Scientist: The target is the 30S ribosomal protein S3 from Gammaproteobacteria, possibly just one domain of it: MDYLIIGVVSFSGLYFHWWIYRRIQLWVRRDLALSMAGDDPQKRAWMLECLQQATRQKIRKQQLESWLREQSAQWDAGVRR

The starting binder is this nanobody: EVQLVESGGGLVQPGGSLRLSCTASGMDGTIVGMGWYRQAPGNQRELAATIYTLYGTDYADSVKGRFTISRDKNTVYLQMNSLKPEDTAVYYCHLLVLSGDNGPLEYWGQGTQVTVSS

Predicted starting complex, target first:
């Protein structure tokens, strides 16, 4: 057993954990947006579009929840023409 | 300004088919969903079918299996098969838009009459 085998195994483990971490983050963001919408299909669809907009605007992770709560409150205040 | 142009309504025999179309233009924002609501005389306006950009489709229980909604860019289509007299109503195109600064915006078409009678 040489250091090459140890390096490959270690890198594969780190890459796998990074990949899983990234998947969990995507799930958490989606779950956060949908948790504010309840069971209303229209609001769920709107919250998902808001999440995509937050990604385009590069909203920071620390600000995402408060930003999404603002969007949820706008929906609850009434859909406008 | 936002415009919704509806077409495809009319008179049809029970068991017949119609295809409704609605084209949206003039939006400032992202289309969240497009769909159709219907209102029979003396009743409240109710959902018939909606297709959402990121979420999927939603059908009223009374039309599942008979109506099919689809969308191509800014145009939504409602294929109505096996029509029944209780489907008689004015069908309104519905557009839900996410405006960047203004929150959720909803727009309605002028309505198209669908009449199912023997």
């Amino acid at each position: 057993m040489d250091y090459l085998i140890i390096g490959v195994v270690s890198f594969s483990g780190l890459y796998f954990h990074w990949w899983i971490y990234r998947r969990i983050q995507l799930w958490v963001r989606r779950d956060l947006a949908l948790s504010m919408a309840g069971d209303d299909p229209q609001k769920r669809a709107w919250m998902l579009e808001c999440l995509q907009q937050a990604t385009r605007q590069k909203i920071r992770k620390q600000q995402l929840e408060s930003w999404l709560r603002e969007q949820s409150a706008q929906w609850d205040a009434g859909v406008r023409r | 300004e936002v415009q919704l142009v509806e077409s495809g309504g009319g008179l049809v025999q029970p068991g017949g088919s119609l295809r409704l179309s609605c084209t949206a233009s003039g939006m400032d924002g992202t289309i969240v969903g497009m769909g159709w609501y219907r209102q029979a005389p003396g009743n409240q306006r109710e959902l018939a079918a909606t297709i959402y950009t990121l979420y999927g489709t939603d059908y009223a229980d009374s039309v599942k299996g008979r109506f099919t909604i689809s969308r191509d860019k800014n145009t939504v289509y409602l294929q109505m098969n096996s029509l029944k007299p209780e489907d008689t109503a004015v069908y309104y195109c519905h557009l839900l838009v996410l405006s960047g600064d203004n929150g959720p915006l909803e727009y309605w078409g002028q309505g198209t009459q669908v009449t199912v009678s023997s």

Both chains are numbered sequentially, with no antibody numbering scheme. How does it sit?

Colleague: Every structure and effect here is computed, with outcomes based on how a model rates the predicted interface, so nothing is measured. The binder's V32 in CDR1 and Y52, L54 and Y55 in CDR2 cover a target helix from P41 to Q52. Binder Y55 hydrogen-bonds to target R44, and framework Y37 to target Q42. In CDR3, L96 rests on the target's W75 and L98 on its W46, E49, C50 and Q53. Binder residues P104 to E106 follow the target's tail, with backbone hydrogen bonds to R80.

Scientist: Before I order T53N, does it hurt binding?

Colleague: No, it's predicted to help. The binder's T53 in CDR2 only grazes target E49, whereas asparagine lies against it and forms a hydrogen bond. The amide probably reaches the carboxylate more easily than threonine's hydroxyl does. T53N carries forward.

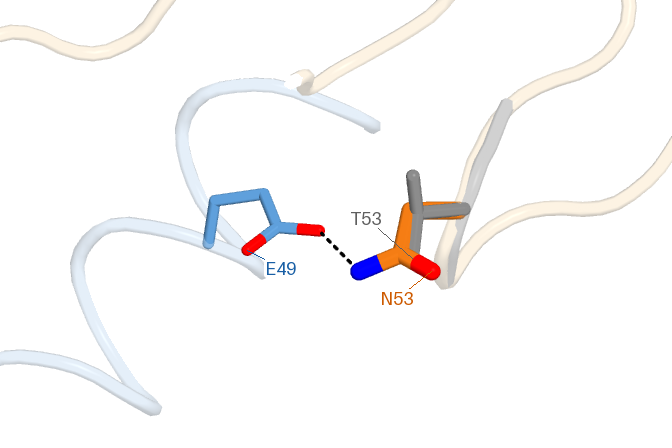
T53N beside target E49, with the old side chain gray, the new one orange and target residues blue. Dashes in these pictures mark polar contacts in a single prediction; the text goes by what most predictions agree on, which may be fewer bonds.

Scientist: Does L98R give better affinity than the best design so far?

Colleague: Yes, better predicted affinity. Arginine at this CDR3 position keeps leucine's contacts with target W46, E49 and Q53, gives up C50 and adds a hydrogen bond to Q71. Its long stem and polar tip seem to suit an aromatic patch with a polar rim. L98R stays in.

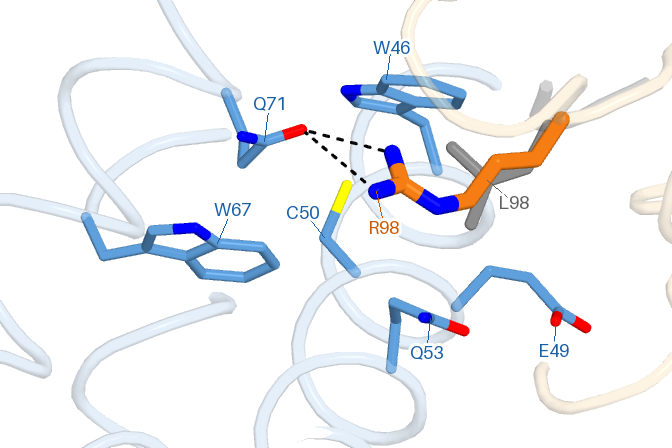
L98R among target W46, E49, C50, Q53, W67 and Q71.

Scientist: Would the V97T variant outcompete the best design so far?

Colleague: Plausibly not; the model has them evenly matched. Valine and threonine both just brush target W46, so the added hydroxyl apparently has little to engage. We keep V97.

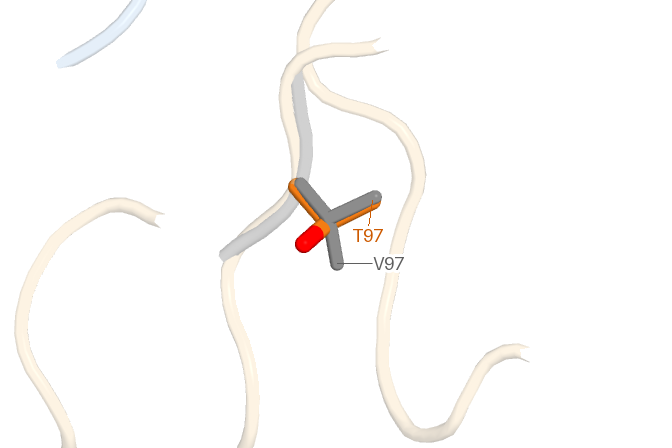
V97T, with no target residue close enough to draw.

Scientist: Would G103F cost us any binding?

Colleague: Yes, predicted binding suffers. The binder's glycine skims target W46, Q74 and R80, and phenylalanine presses against the last two. But binder R98 trades its hydrogen bond with Q71 for one with Q53 and ends up near the target's positive R56. That repulsion may outweigh the added contact. G103 stays.

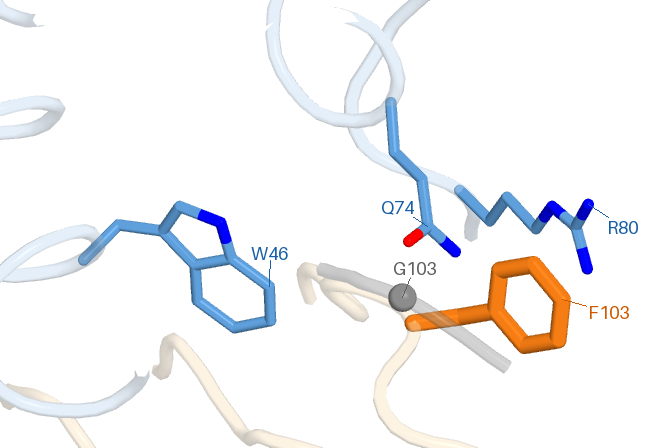
G103F with target W46, Q74 and R80.

Scientist: Do N102G and L105A together improve affinity?

Colleague: Yes, the pair is predicted to bind better. Binder position 102 loses a backbone hydrogen bond to target R80 and now lightly touches W46, Q71 and Q74, while A105 still rests on R80. Meanwhile, binder S99 gains a hydrogen bond and D101 a salt bridge to R80, though D58 eases off target P41. Smaller residues may let CDR3 settle around the arginine, but neither substitution can take the credit alone. Both carry forward.

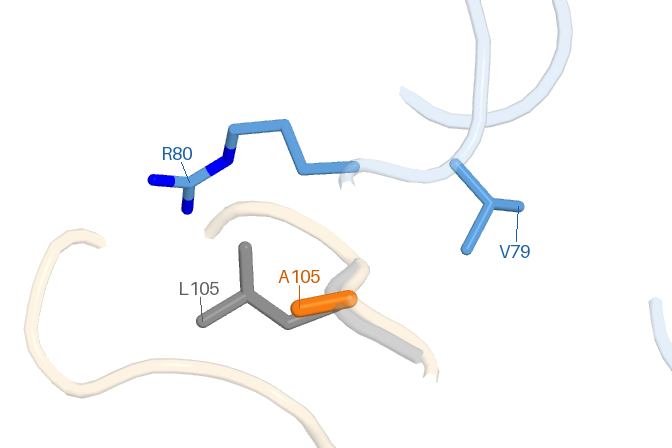
L105A with target V79 and R80.

Scientist: Would R98K with G103K beat the best design so far?

Colleague: No, it's predicted to lose by a wide margin. K98 still touches target W46 and hydrogen-bonds to Q71, now also to Q53, while K103 only skims W46 and Q74. However, the binder's S99, D101 and P104 all lose their bonds to target R80. Extra positive charge near that arginine could be responsible, though the substitutions can't be separated.

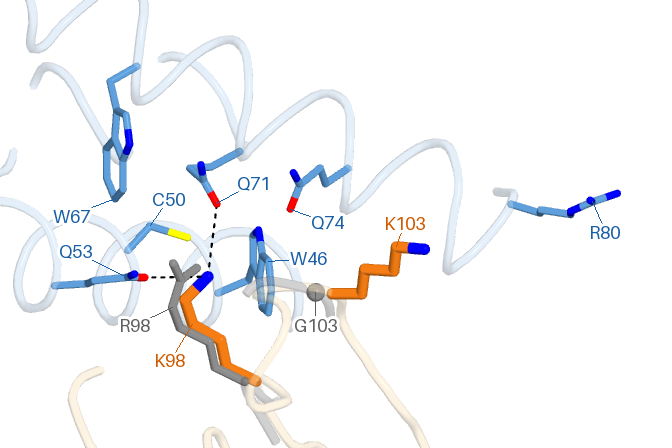
R98K and G103K among target W46, C50, Q53, W67, Q71, Q74 and R80.

Scientist: Before R98F goes on the order sheet, does it hurt?

Colleague: Yes, the model expects weaker binding. Phenylalanine lies across target W46, E49, C50 and Q53, much as leucine does, but cannot hydrogen-bond to Q71. Binder N53 also loses some contact with E49. This again suggests that a polar tip matters more here than hydrophobic coverage, so R98 stays.

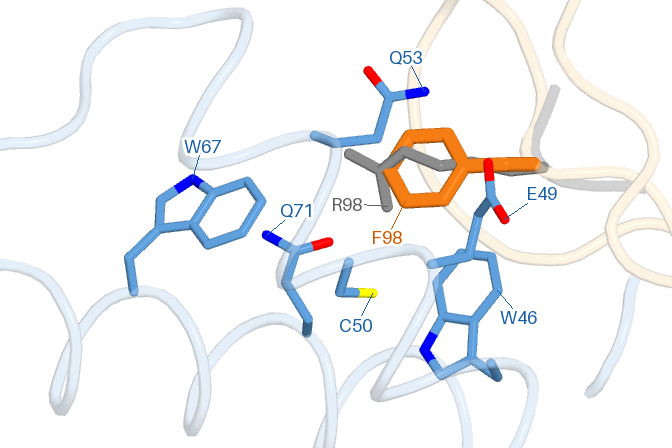
R98F among target W46, E49, C50, Q53, W67 and Q71.

Scientist: Does G103S raise the affinity?

Colleague: No, predicted affinity is about equal. Serine replaces glycine's glancing contacts with a hydrogen bond to target R80. That arginine already has several partners, so another may add little. We keep glycine.

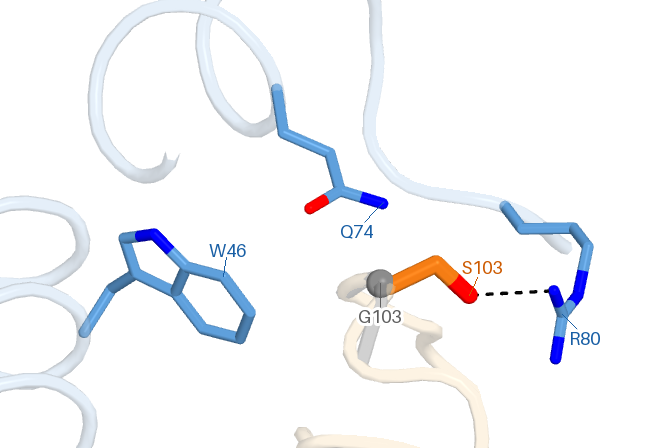
G103S with target W46, Q74 and R80.

Scientist: Would L96V win against the best design so far?

Colleague: No, in the model it would plausibly lose. Valine still touches target W75, and binder Y52 gains a hydrogen bond to Q42, but S99, D101 and P104 lose their bonds to target R80. The shorter side chain may support CDR3 less well.

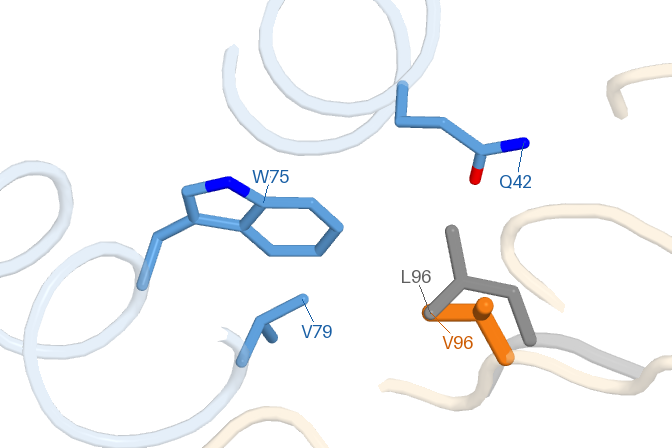
L96V with target Q42, W75 and V79.

Scientist: And L96F, does that hurt binding?

Colleague: Yes, predicted binding drops. The ring keeps leucine's contact with target W75 and adds Q42 and W46, while binder D58 settles against P41. Those gains don't explain the decline, although the space may simply fit leucine's shape better. L96 stays.

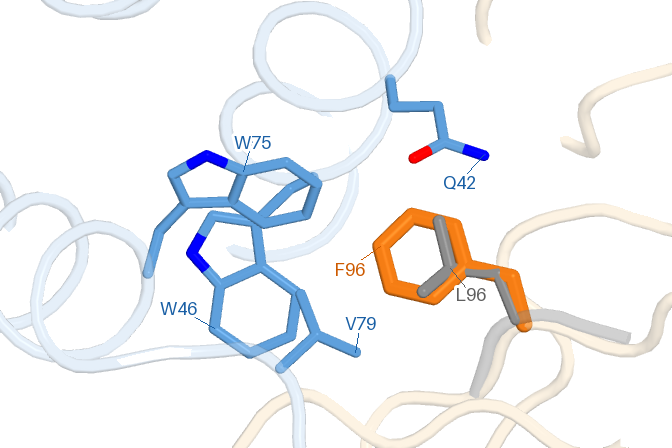
L96F with target Q42, W46, W75 and V79.

Scientist: Does G103Y give better affinity?

Colleague: No, the computed affinity is about the same. Tyrosine leans on target Q74 and R80, which glycine only skims, and R98 keeps its bond to Q71. Phenylalanine comes in a design without N102G and L105A, so we can't attribute the difference between the rings to the hydroxyl. G103 remains.

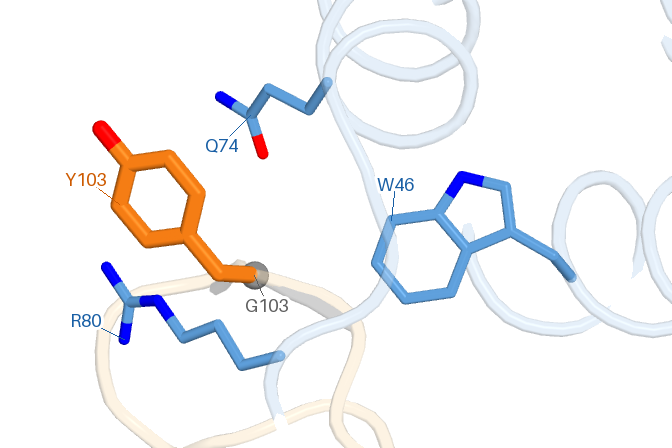
G103Y with target W46, Q74 and R80.

Scientist: Would Y52N with D58G outcompete the best design so far?

Colleague: No, it's expected to fall far behind. In CDR2, Y52 covers target P41, Q42 and A45, but asparagine reaches only A45, and G58 loses aspartate's faint contact with P41. Binder N53 lets go of E49 and Y55 of P41, although H94 now meets Q42. Losing the ring plausibly unseats CDR2, but the glycine may contribute too.

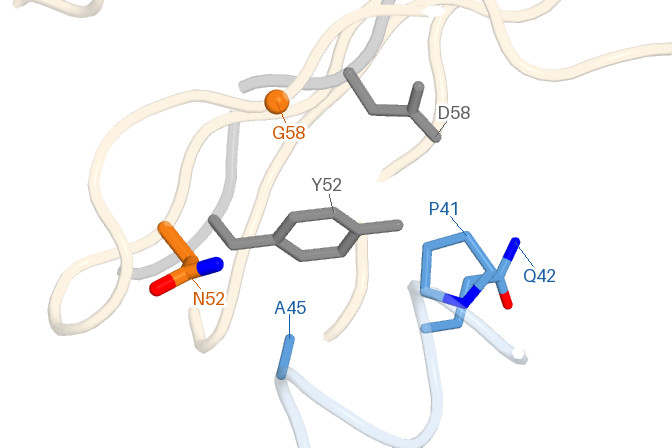
Y52N and D58G with target P41, Q42 and A45.

Scientist: If I order E106M, am I giving up binding?

Colleague: Yes, according to the prediction. Methionine keeps this CDR3 position against target V79, but the backbone hydrogen bond to R80 disappears, as do those from binder S99 and P104 and the D101 salt bridge. New contacts from binder D58 to P41 and H94 to Q42 don't compensate. Glutamate's negative charge may help hold the target's arginine-rich tail, so it stays.

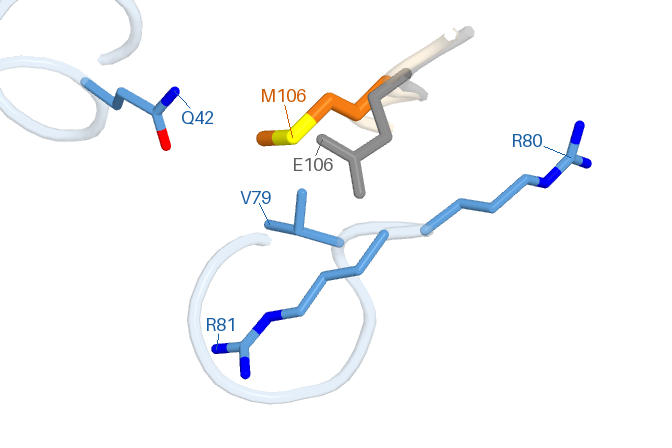
E106M with target Q42, V79, R80 and R81.

Scientist: Do Y55P and R98H together give better affinity?

Colleague: No, far poorer predicted affinity. Y55 spans target P41, R44, A45 and L48 and hydrogen-bonds to R44, while proline makes no lasting contact. H98 touches target W46, E49 and Q53 but lacks the bond to Q71. Binder T30 also moves against E49 as N53 eases away. Both substitutions remove interactions, so the blame can't be divided.

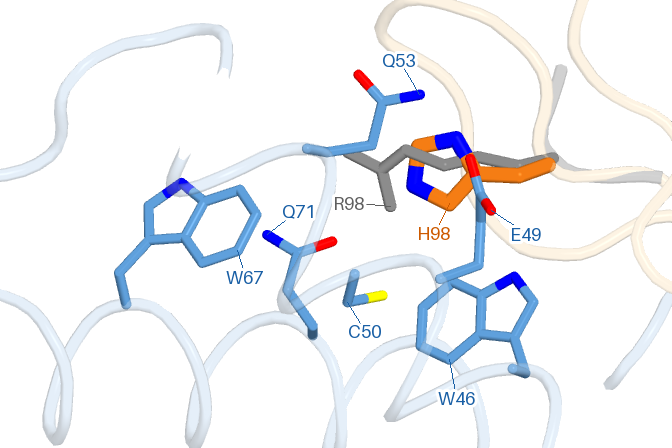
R98H among target W46, E49, C50, Q53, W67 and Q71.

Scientist: Would the L96R variant come out ahead?

Colleague: No, it's predicted to lose heavily. Arginine still lies against target W75, and binder Y52 gains a hydrogen bond to Q42. But S99 and D101 release target R80, and P104 slips off V79. A long, charged side chain probably fits this hydrophobic spot poorly and unsettles the neighboring tail.

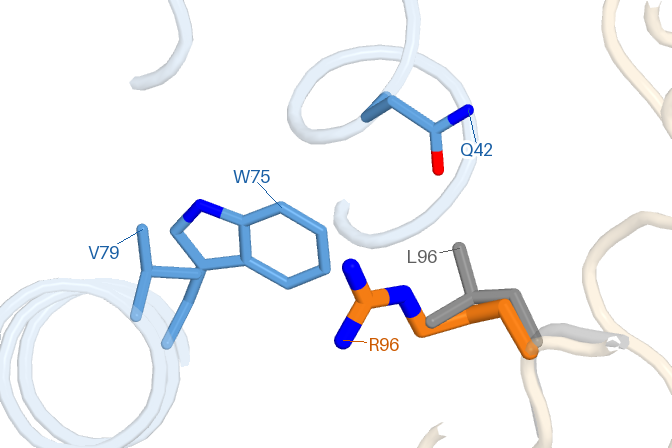
L96R with target Q42, W75 and V79.

Scientist: Before I add P104Y to the order, does it hurt?

Colleague: Yes, predicted binding suffers badly. The binder's proline nestles among target W46, Q74, W75 and V79, and its backbone bonds to R80. With tyrosine, the model can't place the binder reliably, so the new contacts are unknown. A compact ring that also constrains the backbone may be hard to replace.

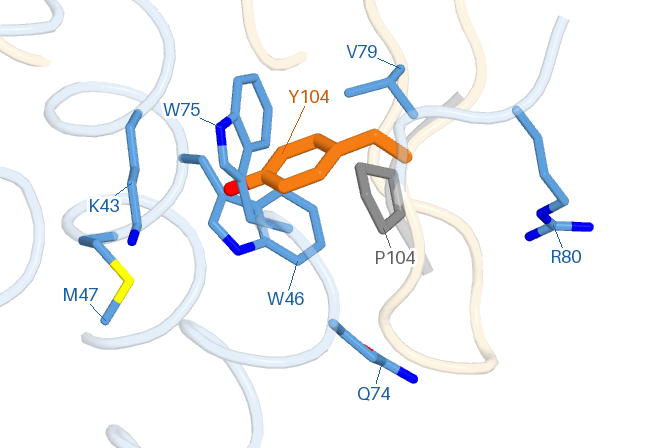
P104Y laid onto the earlier design's pose, with target K43, W46, M47, Q74, W75, V79 and R80.

Scientist: Does Y52F with P104S improve affinity?

Colleague: No, expected affinity is far poorer, and again no trustworthy binding arrangement emerges. Phenylalanine removes the hydroxyl from the ring covering target P41, Q42 and A45, while serine removes the proline beside W46 and W75. Given P104Y, I suspect the loss of proline, but Y52F isn't cleared.

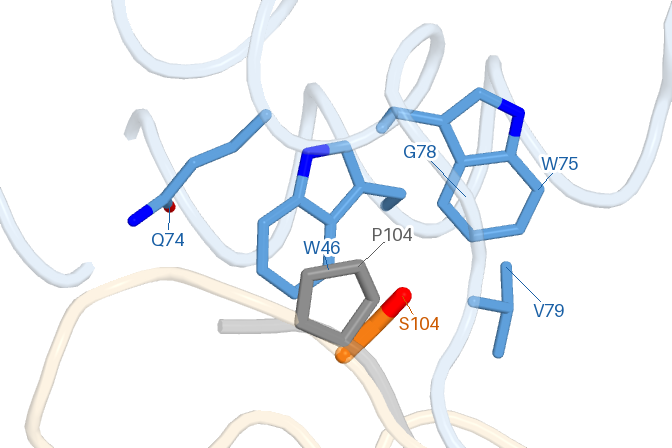
P104S laid onto the earlier design's pose, with target W46, Q74, W75, G78 and V79.

Scientist: Would V97L outcompete the best design so far?

Colleague: Plausibly not; they're predicted to be about level. Leucine, like valine, only grazes target W46, while binder T30 gains contact with E49 and N53 loses some. As with threonine, this side chain seems too peripheral to matter much. We keep V97.

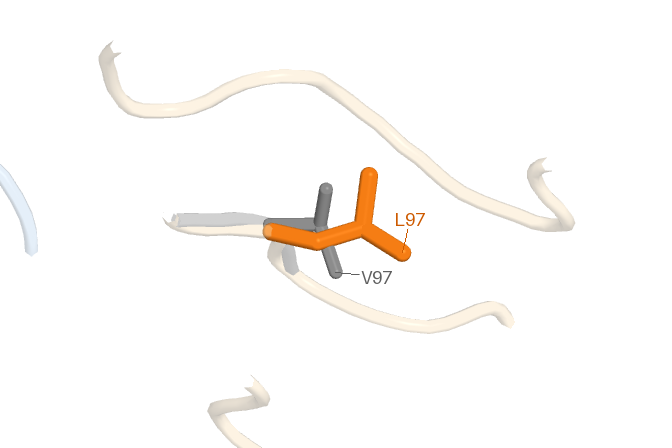
V97L, with no target residue close enough to draw.

Scientist: Which design comes out best overall?

Colleague: The one carrying T53N, L98R, N102G and L105A, which has a confidently modelled interface and is predicted to bind far better than the start: EVQLVESGGGLVQPGGSLRLSCTASGMDGTIVGMGWYRQAPGNQRELAATIYNLYGTDYADSVKGRFTISRDKNTVYLQMNSLKPEDTAVYYCHLLVRSGDGGPAEYWGQGTQVTVSS

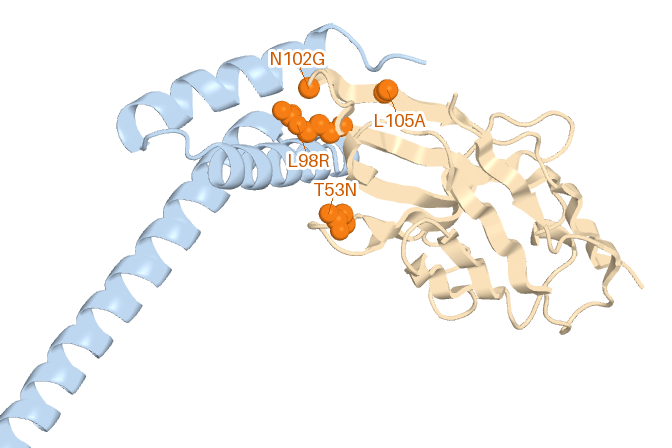
The whole final complex, with the target pale blue, the binder pale orange and side chains that differ from the start as orange spheres.

Scientist: So what does this target want from a binder?

Colleague: Along the target's P41 to Q52 helix, the predictions favor keeping the binder's V32, Y37, Y52, L54 and Y55, with asparagine at 53 to bond to E49. The support for V32, Y37 and L54 comes from contacts alone. Near the target's tryptophans, they favor leucine at binder position 96, proline at 104, and arginine at 98 reaching past W46 to Q71. Around target R80, they favor a CDR3 with G102 and A105 together, polar S99, and acidic D101 and E106. Positions 97 and 103 offer no predicted gain among the residues tried.

The predictions argue against resizing or charging L96, replacing P104, putting a purely hydrophobic residue at 98, and combinations that strip CDR2 of a tyrosine. They also warn against gaining a local contact at the expense of the bonds around target R80, whose loss repeatedly accompanies weaker predicted binding.